The target was ATP synthase subunit delta.

Target sequence: MAELLTLARPYAKAAFAYASEQGATDNWSTALQVLSAAVQDEAFSAYLNRPELTPSEQVELFAKILGEDQSQAVSNFLTLLADNDRLILLPEIAEEYEELKSQNNNVVDVVIESAFPLSAEQEQLLKTALEKRYNSSVTISVEVKPALIAGVVIRAGDQVIDDSALNKLEKMRTRLLA

Starting minibinder sequence: SRRFEAVRREALAAFERLFADDPAGARRFREAFLALYDEIMARGLEDPETEQRLREIIESARIYHHIRLP

Folding the sequences together gives this model.
């Protein structure tokens, strides 16, 4: 139980980071729930675990179940699990993914690209308007980009995994220094 | 310790593979990781939980890279 969750956690974090980057967190939630249900089905699981099945054949079984929810990214994810004999982790992966999604549903990360610095009052007005728009708490980061000449570009979404990994390393280091 | 030397070695090797096309990104990640590794060693925090957290960060980055392959 604890061993399975420990192995599942990096898969869930990577899937969530990718889904967040693509704006597809709900799509991946649906796919993972289907996959989790499939491996928990007694008949499907028995067939999936037959020793003569290759990893590629295992992935094909899931592709048939997913139908239109199948994508290259989901296929790559399943192939990695199958090659490492970790398809059994799908229920734990799905559970951890939903936990990550729940923790992030109440906060929207918004990057505002502006030609000029924003005052604290301007930033607060935008934050209030965005919170009303998204019906969620909003975290605002302002990046000043003079090349925009004029105007404001608003980007809502998660960072790429490389930045997320750097953030996790920095947070861990910051706790040690505190 | 031997466990944390293994984590360091594995992280550096994995990192070079992940950022083969991005030397600046490779440098940033390597510097952040080594700074963290040095803090752990300096403070004597080489415990199994810390090892697990480091391994999870590295492994998640590897899995993410694989997911996004064309």
């Amino acid at each position: 139980m604890a061993e399975l969750l420990t192995l599942a956690r990096p898969y869930a974090k990577a899937a969530f980071a990718y889904a967040s980057e693509q704006g597809a967190t709900d799509n991946w939630s649906t796919a993972l729930q289907v996959l989790s249900a499939a491996v928990q089905d007694e008949a499907f699981s028995a067939y999936l675990n037959r020793p003569e099945l290759t990893p590629s054949e295992q992935v094909e079984l899931f592709a048939k179940i997913l139908g239109e929810d199948q994508s290259q990214a989901v296929s790559n994810f399943l192939t990695l699990l199958a090659d490492n004999d970790r398809l059994i982790l799908l229920p734990e992966i799905a559970e951890e993914y939903e936990e990550l999604k729940s923790q992030n549903n109440n906060v929207v990360d918004v990057v505002i690209e502006s030609a000029f610095p924003l005052s604290a009052e301007q930033e607060q007005l935008l934050k209030t308007a965005l919170e009303k728009r998204y019906n969620s708490s909003v975290t605002i980061s302002v990046e000043v980009k003079p090349a925009l000449i004029a105007g404001v570009v608003i980007r809502a979404g998660d960072q790429v995994i490389d930045d997320s990994a750097l953030n996790k390393l920095e947070k861990m280091r910051t706790r040690l220094l505190a | 310790s031997r466990r944390f030397e293994a984590v360091r070695r594995e992280a550096l090797a994995a990192f070079e593979r992940l950022f083969a096309d991005d030397p600046a990104g490779a440098r940033r990640f390597r510097e952040a990781f080594l700074a963290l590794y040095d803090e752990i060693m300096a403070r004597g925090l080489e415990d199994p939980e810390t090892e697990q957290r480091l391994r999870e960060i590295i492994e998640s980055a590897r899995i993410y890279h694989h997911i996004r392959l064309p």

All structures and binding effects described here were predicted by computation, and none was measured experimentally.

Round 1 introduced H65E into helix 3 of the starting binder, which served as the baseline. The variant was predicted to hold the target more loosely. H65 had made no steady target contact, and the variant could not be placed on the target with confidence, so contacts did not explain the cost of this acidic replacement.

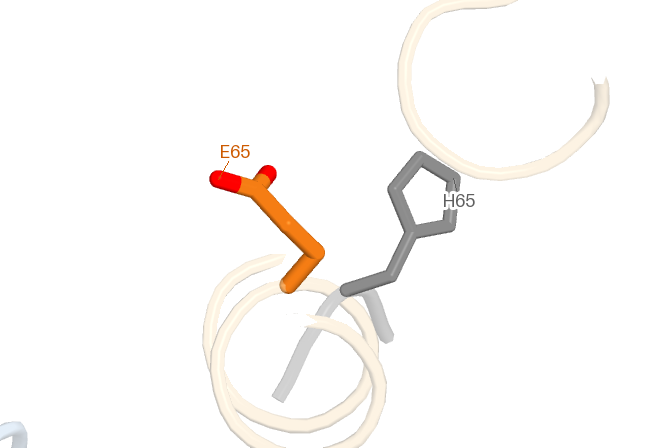
H65E is shown with the old side chain in gray and the new one in orange; target residues, blue in other close-ups, are too distant to be drawn. These views use one predicted model apiece and draw its polar contacts as dashes; only those that persist from model to model count as bonds in the text.

In round 2, the R68Y variant fell far short of the baseline in predicted binding. R68, at the end of binder helix 3, had rested against target Y18, and no reliable bound arrangement emerged with tyrosine. A rigid, neutral ring may have been a poor substitute for arginine's flexible chain and positive tip.

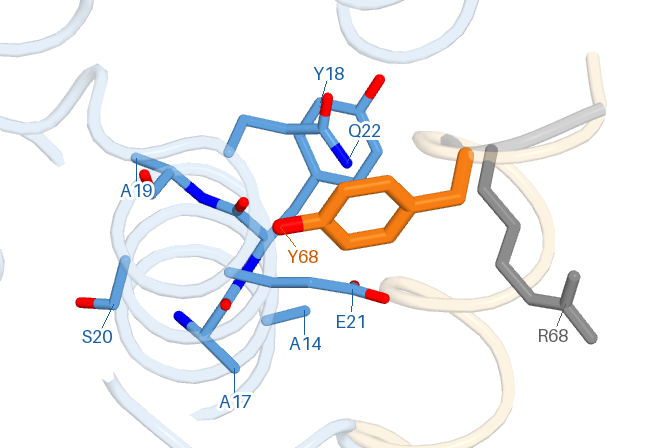
R68Y is overlaid on the baseline pose, near target A17, Y18 and E21.

With E56P in round 3, predicted engagement of the target waned. In binder helix 3, E56 had formed salt bridges with target R9 and K13, whereas the variant's placement was uncertain. Proline removes the negative charge and tends to disrupt helices, and either effect could have contributed.

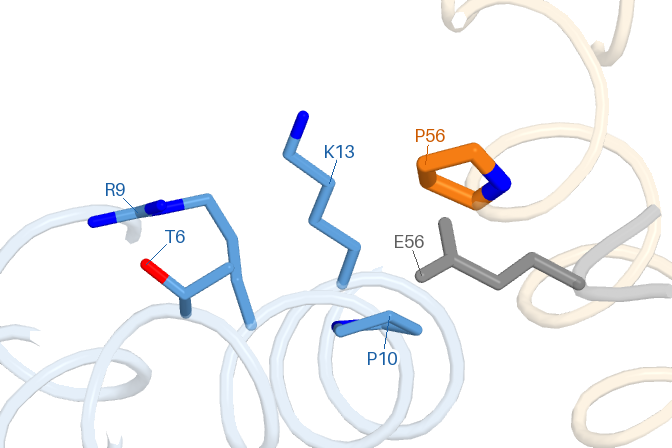
E56P is shown with target T6, R9, P10 and K13.

Once L69I was in the sequence, in round 4, computed affinity was lower. L69, in the binder's terminal loop, had hydrogen-bonded to target N76 through its backbone. The variant gave no dependable model, but isoleucine branches close to the main chain and may have disfavored the conformation needed for that bond.

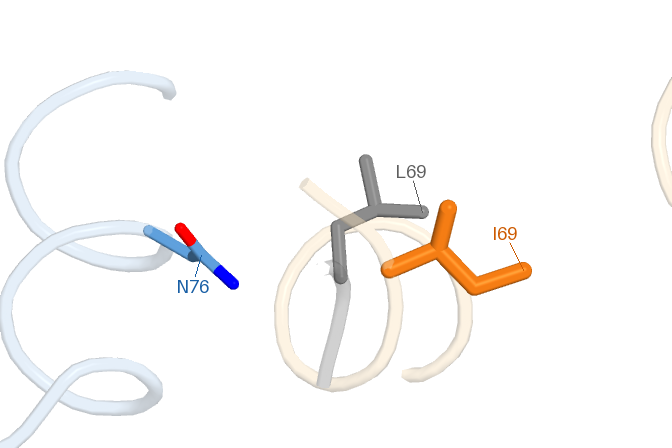
L69I is shown beside target N76.

After R68M in round 5, the binder was expected to grip the target more loosely than the baseline did, and its position was unresolved. Methionine is long and flexible like arginine, which suggested that these properties alone were insufficient beside target Y18 and that the charged group mattered.

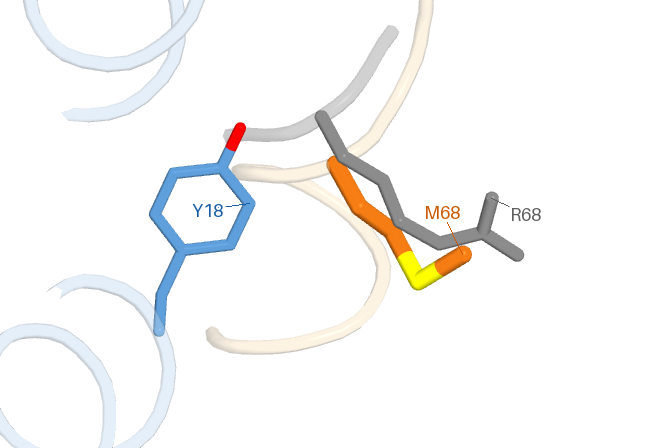
R68M is shown beside target Y18.

In round 6, the I67L variant greatly underperformed the baseline in modelled binding. I67, in binder helix 3, had nestled among target A14, Y18, W28, A73 and F77, with its backbone hydrogen-bonded to target N76. Leucine yielded no trustworthy complex. Since the two side chains are similarly hydrophobic, their different branching probably mattered in this version of the binder.

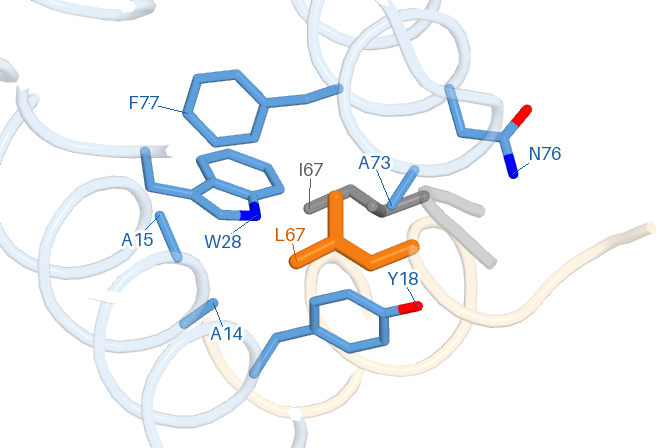
I67L is shown among target A14, Y18, W28, A73, N76 and F77.

Round 7 tested R68I, and predicted engagement waned sharply. The variant had no well-defined position on the target. Short, branched and uncharged, isoleucine was presumably unable to reproduce the way arginine lay against the ring of target Y18.

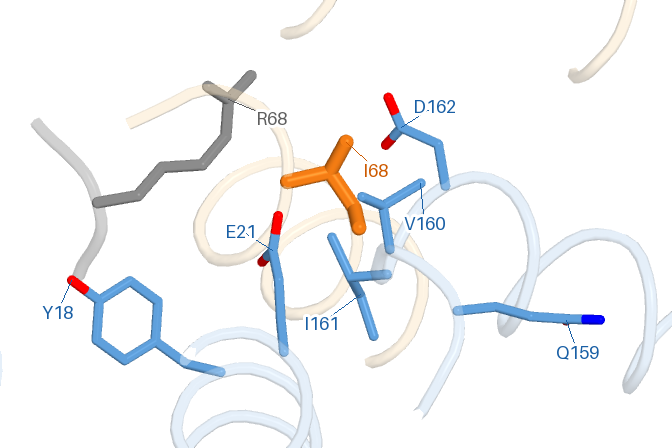
R68I is overlaid on the baseline pose, near target Y18, E21, I161 and D162.

With R53E in binder helix 3, in round 8, computed affinity was essentially unchanged. R53 had touched target M172 while lying near the like charge of target R175. Glutamate kept the former contact and formed a salt bridge with R175. Better charge pairing at this site thus brought no evident benefit, and the replacement was not kept.

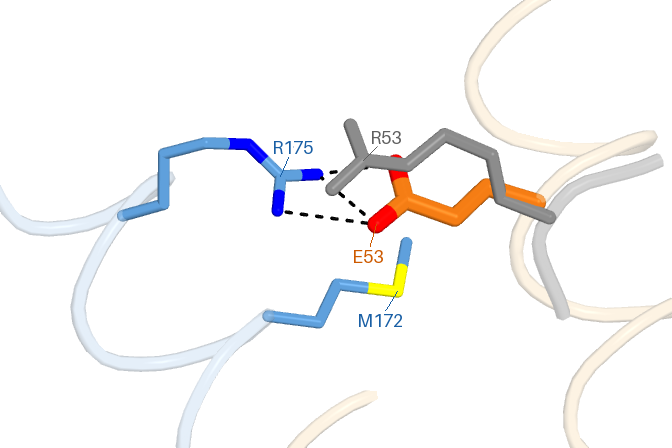
R53E is shown with target M172 and R175.

After Y64G in round 9, the binder was predicted to hold on about as tightly as the baseline. Y64, in binder helix 3, had lain against target A17, Y18 and I161 and hydrogen-bonded to target E21, whereas glycine only grazed target A14. Binder F33 also lost contact with target L169. However, binder R68 gained a salt bridge with target E21, which may have offset these losses. The starting design remained the baseline.

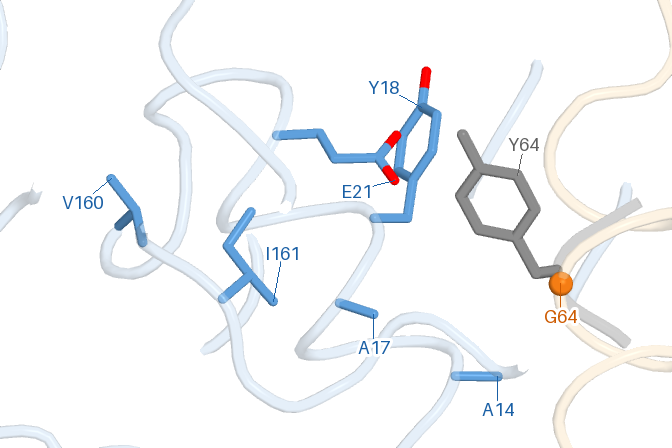
Y64G is shown with target A14, A17, Y18, E21 and I161.

In round 10, the D47T variant far outperformed the baseline in predicted binding. Position 47 lay in the binder loop before helix 3, and neither residue made steady contact with the target. The binder nevertheless shifted: its helix 2 residues F29, F33 and L36 lost contact with target L166, L169 and M172, respectively. Binder R53 came to rest against target R9, close to the like charges of that residue and target K13.

These contacts did not explain the gain, although threonine may have altered the loop's conformation and hence the seating of the helices. The D47T variant became the baseline.

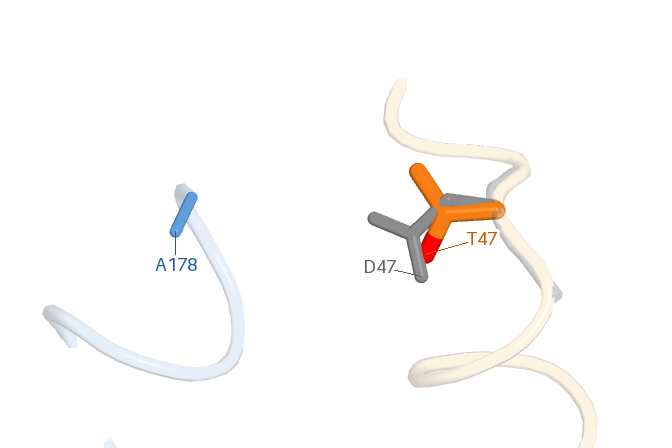
D47T is shown with target A178, with the previous binder overlaid on the new pose.

Round 11 added I67L to this baseline, and predicted engagement persisted almost unchanged. Leucine still reached target Y18, W28 and F77, but lacked isoleucine's contacts with target A14 and A73 and the backbone bond to target N76. The contrast with round 6 suggested that tolerance for leucine depended on how the rest of the binder sat. I67 was retained.

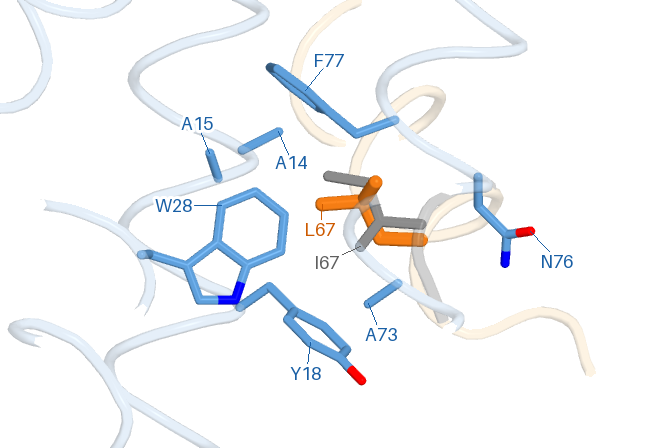
I67L is shown with target A14, Y18, W28, A73, N76 and F77.

Once Y64F was introduced in round 12, computed affinity was much lower. Phenylalanine stayed against target A17 and Y18 but lost the contact with target A14 and, lacking a hydroxyl, the hydrogen bond to target E21. The binder also moved, bringing its D22 near the like charge of target D162. Because glycine had been tolerated earlier, the penalty probably reflected this particular setting more than a strict need for the hydroxyl.

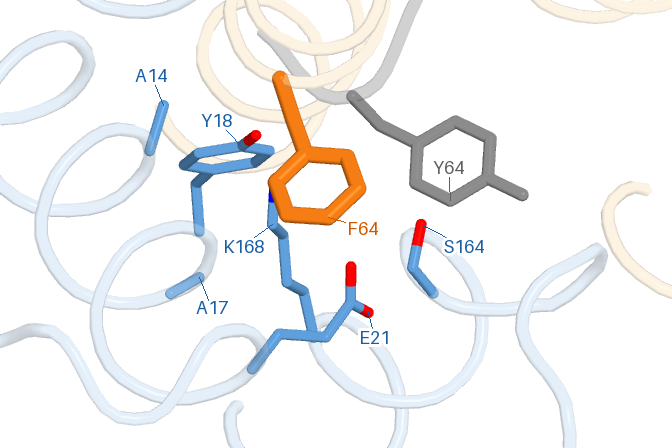
Y64F is shown with target A14, A17, Y18 and E21, with the previous binder overlaid on the new pose.

After R68L in round 13, the binder was predicted to hold the target far more loosely than the baseline. Arginine had still leaned on target Y18, while the leucine variant could not be positioned reliably. Tyrosine, methionine, isoleucine and leucine all removed the positive charge, which may have suited both that aromatic ring and the nearby acidic target E21.

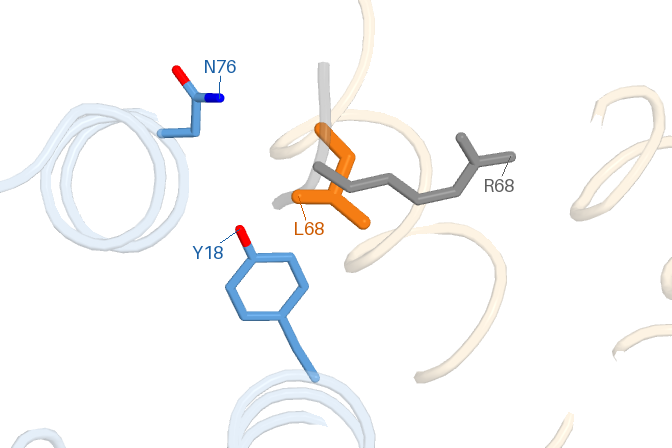
R68L is overlaid on the baseline pose, with target Y18 and N76.

In round 14, modelled binding of the I63Q variant fell far below the baseline. I63, in binder helix 3, had covered a largely nonpolar patch formed by target P10, Y11, A14 and L80. Glutamine gave no convincing bound structure, plausibly because its amide was costly to bury without hydrogen-bonding partners.

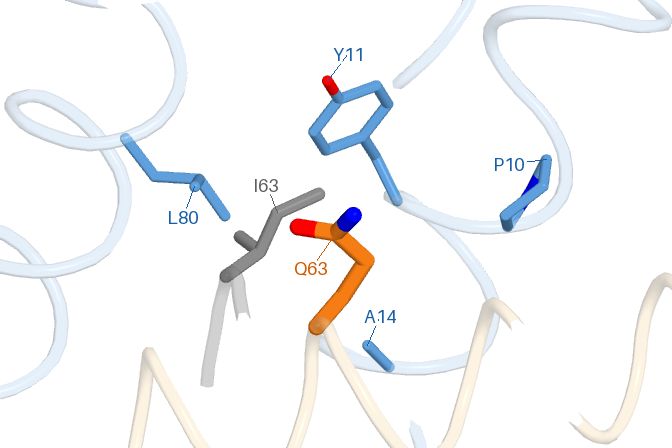
I63Q is shown with target P10, Y11, A14 and L80.

With S60E in round 15, predicted engagement intensified. In binder helix 3, serine had touched target P10 and A14, whereas glutamate lay against target K13 and A14. Its longer, negative side chain probably complemented the lysine, although no salt bridge was seen. The gain came despite lost packing between binder R53 and target R9 and between binder E56 and target P10. D47T+S60E became the baseline.

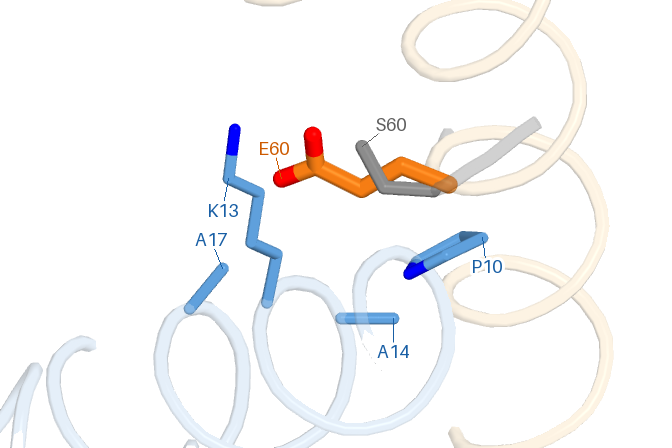
S60E is shown with target P10, K13, A14 and A17.

Once I67D was in place in round 16, expected affinity was far lower. Isoleucine had filled the pocket lined by target Y18, W28 and F77, and the aspartate variant found no clear seat on the target. A short, charged side chain would likely have filled that space poorly while giving up favorable interactions with water.

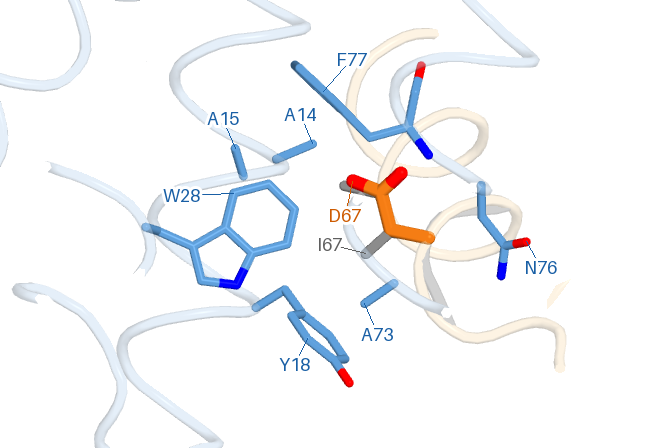
I67D is overlaid on the baseline pose, among target A14, Y18, W28, A73 and F77.

After Y64F in round 17, the binder was predicted to hold on about as tightly as the baseline. The ring still met target A17 and Y18, and the hydrogen bond to target E21 again disappeared. This variant differed from that of round 12 only by S60E, so binder E60 may have steadied the complex enough to make the hydroxyl dispensable. Y64 was retained.

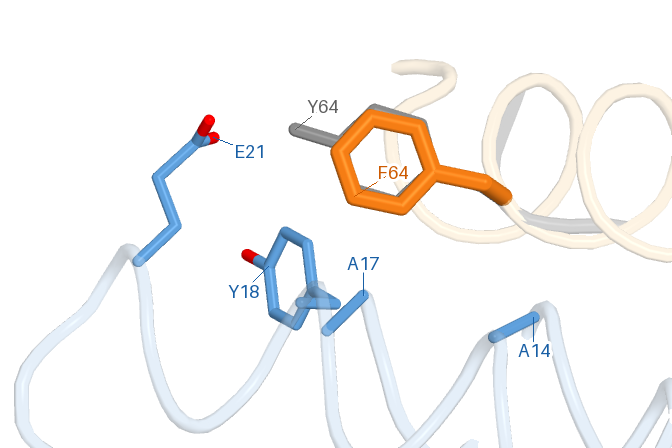
Y64F is shown with target A14, A17, Y18 and E21.

The best design overall was D47T+S60E, with far better predicted binding than the start and a confidently modelled interface.

Final sequence: SRRFEAVRREALAAFERLFADDPAGARRFREAFLALYDEIMARGLETPETEQRLREIIEEARIYHHIRLP

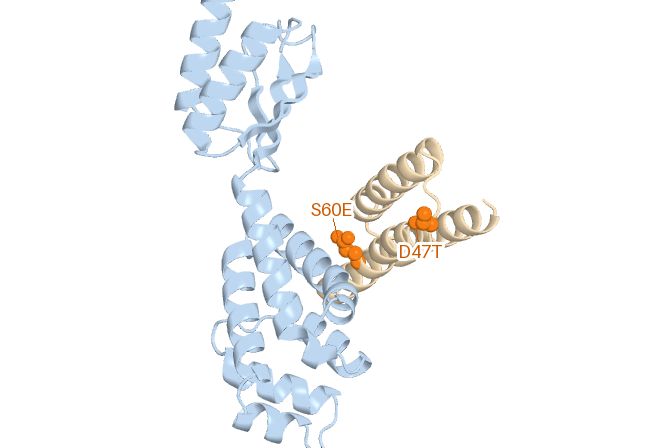
The final complex is shown with the target in pale blue, the binder in pale orange and the side chains changed by D47T+S60E as orange spheres.

The predictions favored a binder whose helix 3 carried most of the interface. Its hydrophobic anchors were I63, against target P10, Y11, A14 and L80, and I67, in the pocket around target Y18, W28 and F77. Beside them, arginine was preferred at binder position 68, against target Y18, and the backbones of binder H66, I67 and L69 hydrogen-bonded to target N76. Tyrosine was the safest choice at binder position 64, although its importance depended on the surrounding sequence.

Complementary charges bordered this core: binder E56 paired with target R9, binder E60 lay against target K13, and binder R28 reached from helix 2 to target E21. Threonine was favored over aspartate at binder loop position 47 without any steady contact. Within the binder, the predictions argued against polar or charged residues at the anchors, uncharged hydrophobic replacements for R68, proline at 56, glutamate at 65 and isoleucine at 69. Even the conservative I67L and Y64F were at best neutral, and each carried a large predicted cost on one baseline.